Substitutions in a minibinder against oxidized purine nucleoside triphosphate hydrolase

The target was oxidized purine nucleoside triphosphate hydrolase.

Target sequence: MKHVTELIVVSEARQQILLGVKQRGFGRGKVVGFGGKLEAGETVTEGAARELHEETGLRVTPDQLDDVAVLTFHFPARPDWDHHIHVFLVHAWSGEPAGSEEITAEWHDLDAIPYDKMWDDARLWLPRILAGERLQGTFIYADDNATVQEYEFTIAPSA

Starting binder sequence: QKEIEIIYGLRSKDGILKEFSKKSYLKLLKKLKNKSFKSKSPSYKMIKKLLNKVLKDGFEIVKFEQLRN

The two are predicted to dock like this:
Amino acid sequence: MKHVTELIVVSEARQQILLGVKQRGFGRGKVVGFGGKLEAGETVTEGAARELHEETGLRVTPDQLDDVAVLTFHFPARPDWDHHIHVFLVHAWSGEPAGSEEITAEWHDLDAIPYDKMWDDARLWLPRILAGERLQGTFIYADDNATVQEYEFTIAPSA
Amino acid sequence: QKEIEIIYGLRSKDGILKEFSKKSYLKLLKKLKNKSFKSKSPSYKMIKKLLNKVLKDGFEIVKFEQLRN
């Protein structure tokens, strides 16, 4: 099963989250966080930082990445889509965000996150990590590949 | 404005909470009575893991209301 990263960039001062519209490839048209597949020899934190910089121009160090979730996704109608996502929260960075050919970069108010434009699983886990919870979980999509049919996750308090 | 939500899950003696869908809750209750598994689907594997938490690791099945934003 594939391992990918997803970074959730949050500005406390703005009370906003940085998200983008995927321009091509898997998930085209969805609003998502920033990330992608690990390269050979990369740790998850190295891959996360590299993808954030490639997609937005933002730079982070490993100590700025808060490892908040590991999520497993099953698509029974498309098992080749199954993957693990390593989710990081980012509250500090250098540079100014800009989009790329792969993904846009736009600030959204934390109280107006466009869940209806995101993958359906986001409404289940994103509010929890924004509230300070840590998660491990499994999400099983319905045959439409758009609706989460079943899920389980474990919640732990933050350290 | 906050809304009342129903939480379905397992709770350990140490207070660890595993939340799951209502569909999984109903499947788990049914499997506790019959303990029969015929599928190899991801759903089957997930429900079997939850059942083992109840039967082997002392987790309790819980259903409760919670106020959420």

No experiments stand behind the structures or binding outcomes reported here; all are computed predictions.

(1) The first design put threonine in place of the binder's Lys18 and isoleucine in place of Glu19, both on its second strand. Lys18 had formed a salt bridge with target Glu152 and a hydrogen bond with target Thr154, while Glu19 had bridged to the target's Arg128 and touched its Phe153 and Ile155. Predicted affinity improved over the starting binder, and this design became the baseline. Both salt bridges disappeared, but Thr18 still bonded to target Thr154, now joined by binder Lys53, and Ile19 kept the backbone pairing and packing with target Phe153. Both new residues are β-branched and may have steadied the strand, although their effects were not separated.

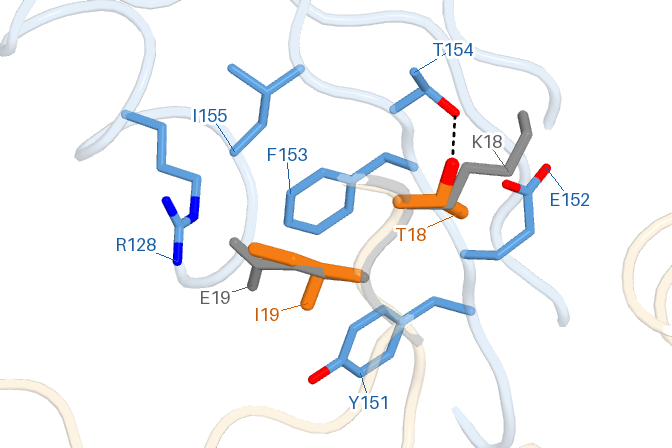
Threonine in place of Lys18 and isoleucine in place of Glu19, with old side chains gray, new ones orange and target residues, including Arg128, Glu152, Phe153 and Thr154, blue. Dashes in these pictures mark polar contacts in a single prediction; only those that persist from model to model count as bonds in the text.

(2) Aspartate was put in place of Glu5 on the binder's first strand, and histidine in place of Lys23 on its first helix. Glu5 had formed a salt bridge with target Arg128, and Lys23 had rested against target Gln149 and Glu150. Per the model, the pair probably lowered affinity greatly, and the baseline stood. No reliable bound arrangement emerged. Aspartate has less reach and histidine is mostly uncharged, so either could have weakened an electrostatic attraction.

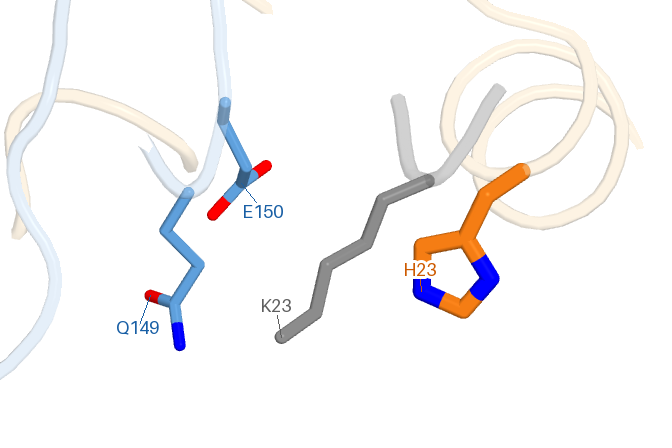
Histidine in place of Lys23, overlaid on the baseline pose beside target Gln149 and Glu150.

(3) This design carried serine in place of Ile19 and tyrosine in place of Phe20, strand residues that had lain against target Phe153 and Glu152, respectively. In the prediction it looked like a large step backward and was dropped. The binder could not be placed with confidence. Serine removed nonpolar bulk and tyrosine enlarged an already large side chain; either may have disturbed the strand's fit.

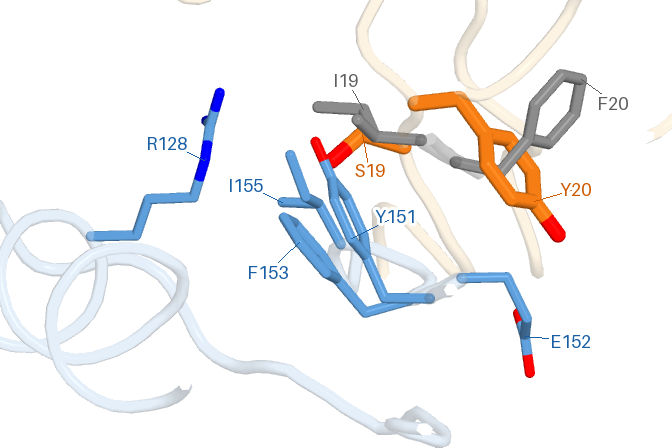
Serine in place of Ile19 and tyrosine in place of Phe20, overlaid on the baseline pose near target Glu152 and Phe153.

(4) Valine in place of Ile19 shortened the binder side chain lying on target Phe153 by one carbon. Computed affinity after this substitution was sharply reduced, so isoleucine stayed. Val19 retained both the backbone bond and the packing with Phe153, although binder Thr18 no longer nestled against target Thr154. Side-chain reach may matter here, but these modest contact changes do not explain so large a loss.

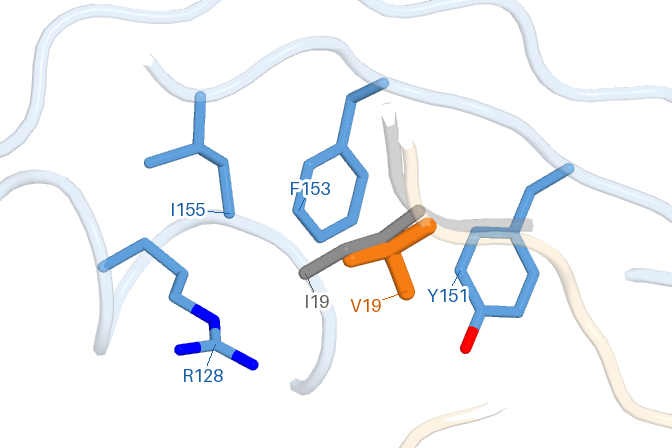
Valine in place of Ile19, with target Arg128, Tyr151, Phe153 and Ile155.

(5) Threonine was tried alone in place of Glu5, the binder's salt-bridge partner for target Arg128. According to the model, this probably weakened binding severely, and it was not kept. The complex had no dependable predicted geometry. Together with the aspartate in design 2, the result suggested that position 5 needs both negative charge and the length of glutamate.

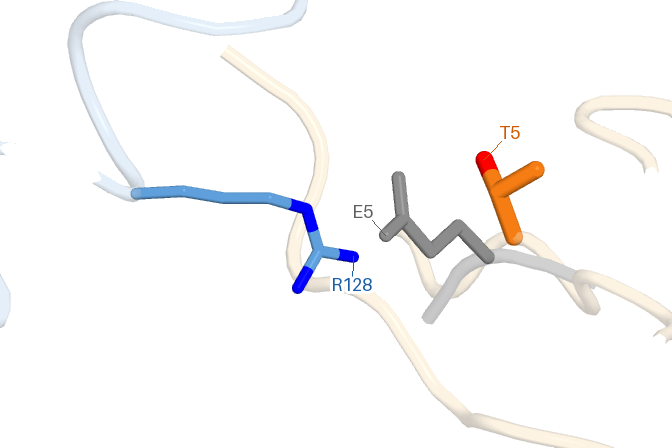
Threonine in place of Glu5, superimposed on the baseline pose with target Arg128.

(6) The binder received arginine in place of Leu17 and threonine in place of Pro42. Leu17, on the second strand, had paired through its backbone with target Ile155; Pro42, on the second helix, had touched target His74 and Ile140 in the starting complex. The modelled mutant appeared to be a major setback and was discarded. Its position on the target was uncertain. Losing either a nonpolar leucine or a rigid proline might have unsettled the binder's own fold.

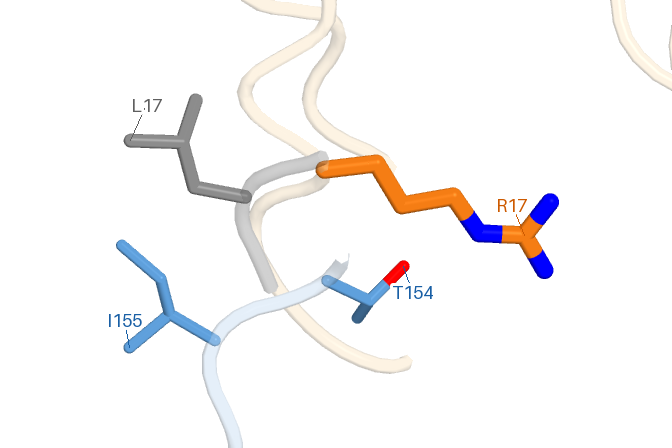
Arginine in place of Leu17, overlaid on the baseline pose near target Thr154 and Ile155.

(7) Leucine was introduced in place of Phe20, whose ring had lain against target Glu152. Predicted affinity rose, and this design became the baseline. Leu20 touched the same target residue, so no new partner at this position accounted for the gain. A smaller, still nonpolar side chain may have fitted better beside the aliphatic stem of Glu152.

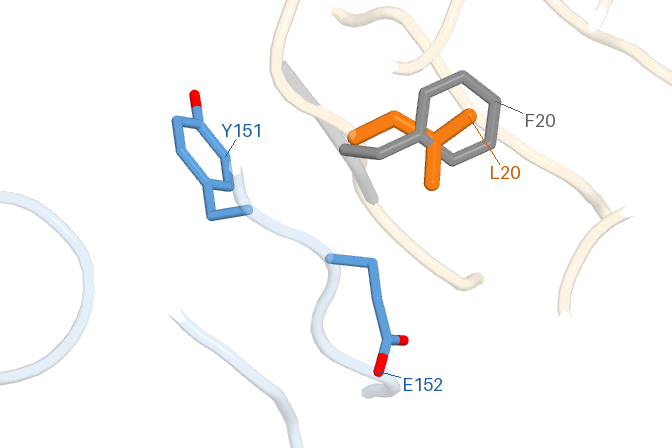
Leucine in place of Phe20, beside target Tyr151 and Glu152.

(8) Proline in place of Leu20 was combined with histidine in place of Leu50, on the binder's second helix. Both leucines had contacted target Glu152. The model indicated a probable steep fall in affinity, and both were retained. No trustworthy pose was obtained. Proline lacks an amide hydrogen and tends to distort strands, making it a plausible cause, though the polar histidine may have contributed.

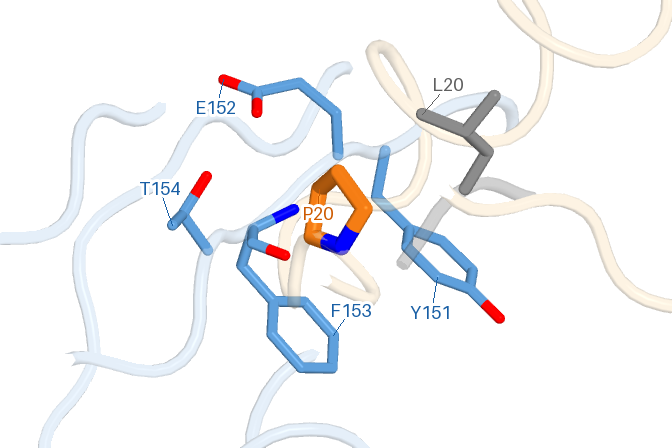
Proline in place of Leu20, superimposed on the baseline pose along target Tyr151 to Thr154.

(9) Lysine in place of Thr18 and phenylalanine in place of Leu20 restored two starting residues. Thr18 had hydrogen-bonded to target Thr154, and Leu20 had touched target Glu152. This looked like a large step backward in the prediction and was set aside. The binding geometry was left unresolved. Because the sequence differed from design 1 only at position 18, threonine appeared important there, at least alongside Ile19.

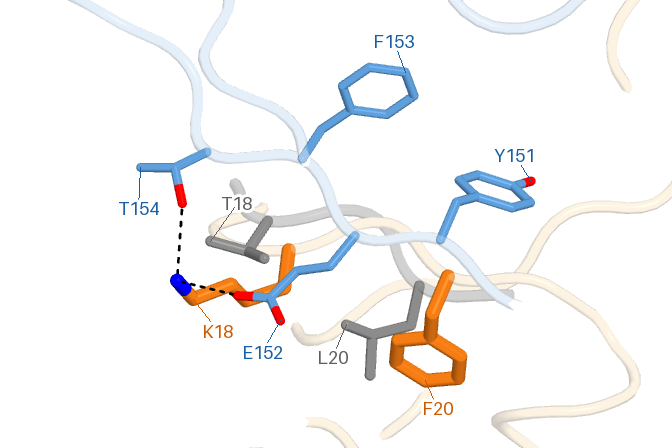
Lysine in place of Thr18 and phenylalanine in place of Leu20, with target Tyr151 to Thr154.

(10) This design had glutamate in place of Ile19 and, on the first helix, arginine in place of Lys27. In the baseline, Ile19 had touched target Phe153 and Ile155, while Lys27 had both leaned on target Glu150 and formed a salt bridge with it. Expected affinity was reduced, and neither substitution was kept. Glu19 preserved those contacts and regained the salt bridge to target Arg128; Arg27 kept its bridge but lost the packing. The extra charge pair apparently did not offset losing the strand-favoring isoleucine, the lysine's fit, or both.

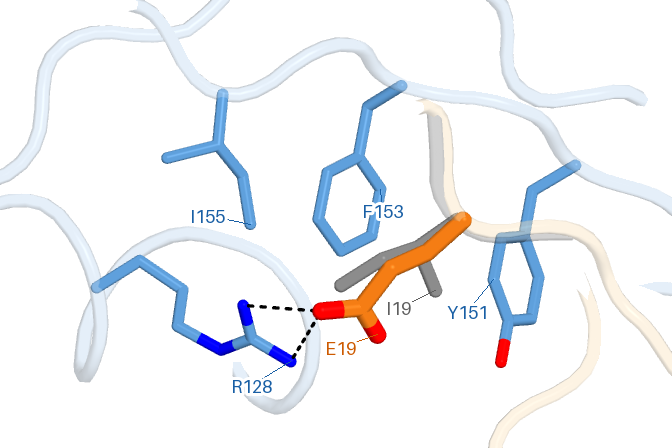
Glutamate in place of Ile19, with target Arg128, Phe153 and Ile155.

(11) Tryptophan was put in place of Leu20, and isoleucine in place of Ser21 in the adjoining loop. Leu20 had contacted target Glu152; Ser21 had touched target Glu150 and Tyr151, bonding to the latter's backbone through both its own backbone and its hydroxyl. Per the model, affinity probably dropped greatly, leaving the baseline in force. No convincing complex resulted. Crowding by either larger residue, or removal of the hydroxyl, could have been responsible.

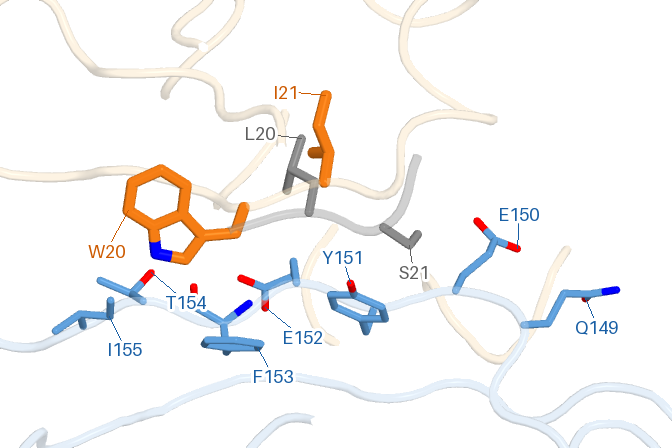
Tryptophan in place of Leu20 and isoleucine in place of Ser21, overlaid on the baseline pose along target Gln149 to Ile155.

(12) Tyrosine in place of Leu17 accompanied phenylalanine in place of Leu20. The first leucine had paired with the backbone of target Ile155, and the second had touched target Glu152. The computed mutant looked far poorer and was not adopted. Both contacts persisted, and binder Pro42 gained contact with target Ile140, but binder Ser21 lost its hydroxyl bond to target Tyr151 and binder Leu50 lost contact with Glu152. A ring at position 20 may have displaced its neighbors, consistent with design 7, though the tyrosine's share was unknown.

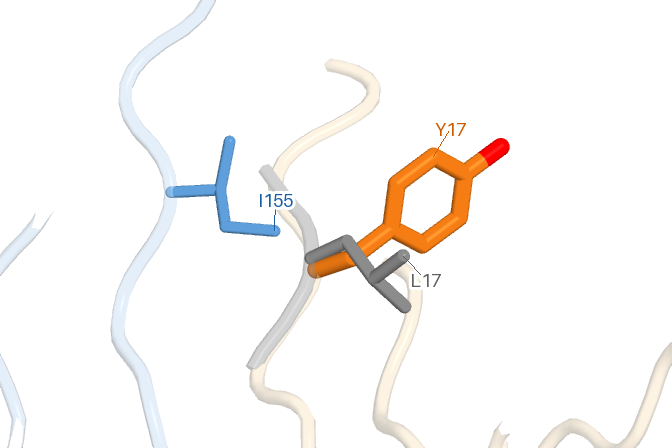
Tyrosine in place of Leu17, beside target Ile155.

(13) The binder received arginine in place of Lys23, which had rested on target Gln149 and Glu150, and glycine in place of Asn34, a loop residue without persistent target contact. Predicted affinity improved, and both substitutions entered the baseline. Arg23 touched the same target residues and Gly34 made no lasting contact, leaving the gain unexplained by contacts. Arginine's broad charged group may have suited the nearby glutamate, or glycine may have relaxed the loop.

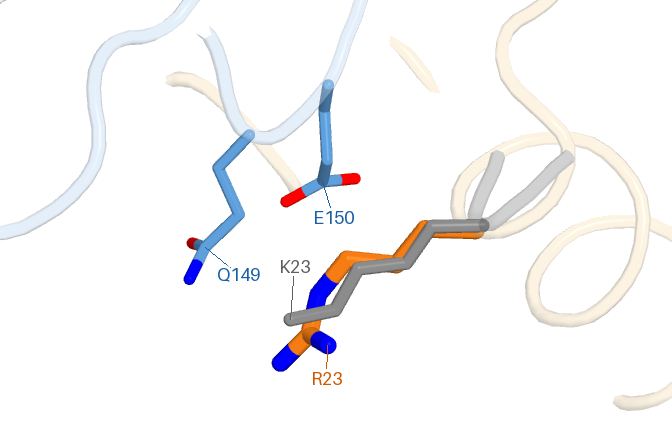
Arginine in place of Lys23, with target Gln149 and Glu150.

(14) Tyrosine in place of Thr18 was paired with lysine in place of Arg23. Thr18 had bonded to target Thr154, and Arg23 had touched target Gln149 and Glu150. The model suggested that this probably lowered affinity, so the baseline held. Lys23 kept the same partners. Tyr18 lay against target Glu152 and Thr154, but neither it nor binder Lys53 hydrogen-bonded to Thr154. Those missing bonds offered a likely reason, although losing arginine may also have mattered.

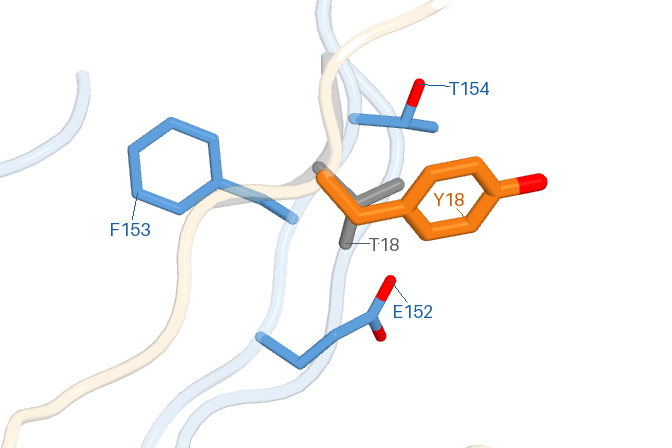
Tyrosine in place of Thr18, with target Glu152, Phe153 and Thr154.

(15) The binder's second helix was given alanine in place of Ser43, which had hydrogen-bonded to target Glu150, and glutamine in place of Leu50, which had touched target Glu152. The prediction showed a large step backward, and neither was retained. Ala43 contacted target Ile140 and Glu150 without the hydrogen bond, and Gln50 still touched Glu152. Binder Arg23 gained a salt bridge to Glu150, and binder Gln66 a hydrogen bond to target Arg128. However, the binder lost Lys27's packing against Glu150, Pro42's against target His74, and Lys53's bond to target Thr154. The helix may have shifted on losing the hydroxyl or the nonpolar leucine.

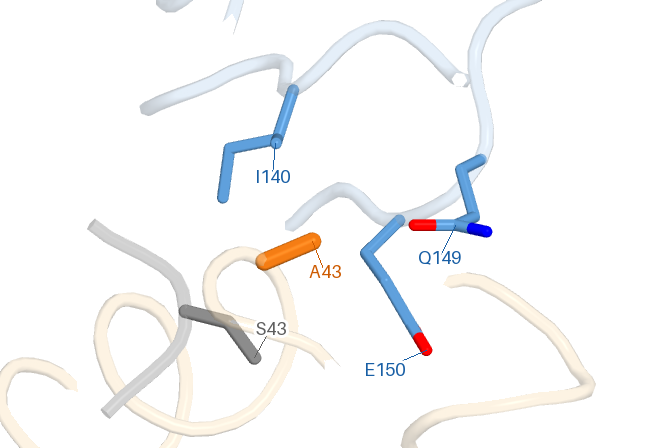
Alanine in place of Ser43, with target Ile140, Gln149 and Glu150.

(16) Threonine was put in place of Ile6, a first-strand residue with no stable target contact, and serine in place of Ile16, a second-strand residue touching target Pro157. Predicted binding looked essentially unchanged, and the baseline was kept. Ser16 still reached Pro157, Thr6 gained no partner, and binder Lys53 lost its bond to target Thr154. Both positions seemed tolerant, and that bond appeared dispensable here.

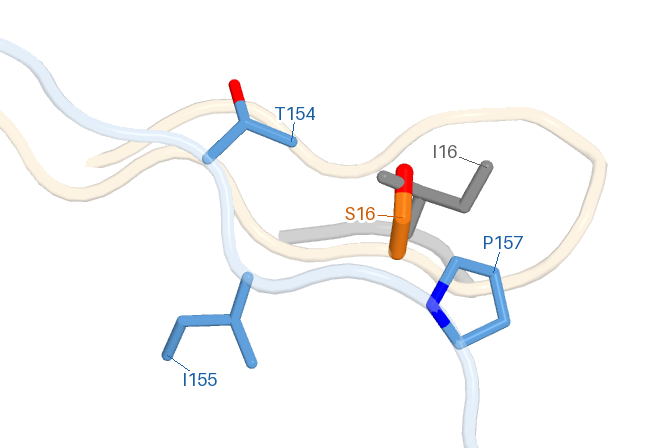
Serine in place of Ile16, with target Thr154, Ile155 and Pro157.

Design 13 was the best overall, predicted to bind far better than the starting binder and with a confidently modelled interface. It carried Thr18, Ile19, Leu20, Arg23 and Gly34.

Final binder sequence: QKEIEIIYGLRSKDGILTILSKRSYLKLLKKLKGKSFKSKSPSYKMIKKLLNKVLKDGFEIVKFEQLRN

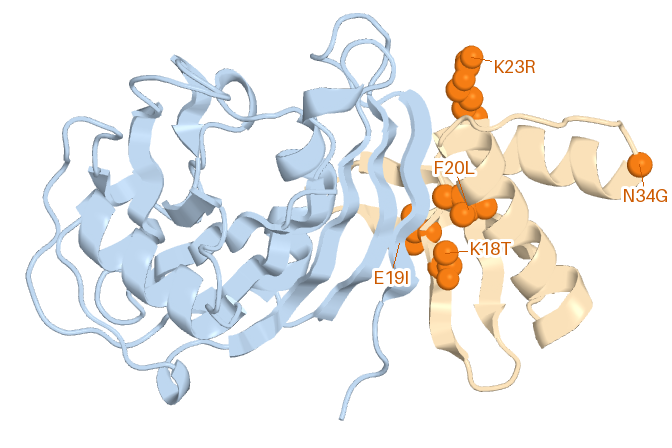
The final complex, with the target pale blue, the binder pale orange and side chains that differ from the start as orange spheres.

The predictions favored a binder whose residues 17, 19 and 21 paired through the backbone with target Ile155, Phe153 and Tyr151. Along that stretch they favored a hydrogen-bonding threonine at 18, isoleucine at 19, and leucine over phenylalanine at 20. Binder Glu5 supplied a long acidic partner for target Arg128. Around target Glu150, the best binder placed basic Arg23 and Lys27 and the hydroxyls of Ser24 and Ser43, while its nonpolar Pro42, Met46 and Leu50 covered a target surface including His74, Ile140 and Glu152.

The predictions argued most directly against valine at binder position 19 and threonine at 5. With less certainty, because the substitutions came in pairs, they disfavored proline or larger rings at 20, lysine or tyrosine at 18, and replacing Leu17, Ser21, Ser43 or Leu50. Added salt bridges did not ensure stronger predicted binding; a closely fitting strand appeared to matter more.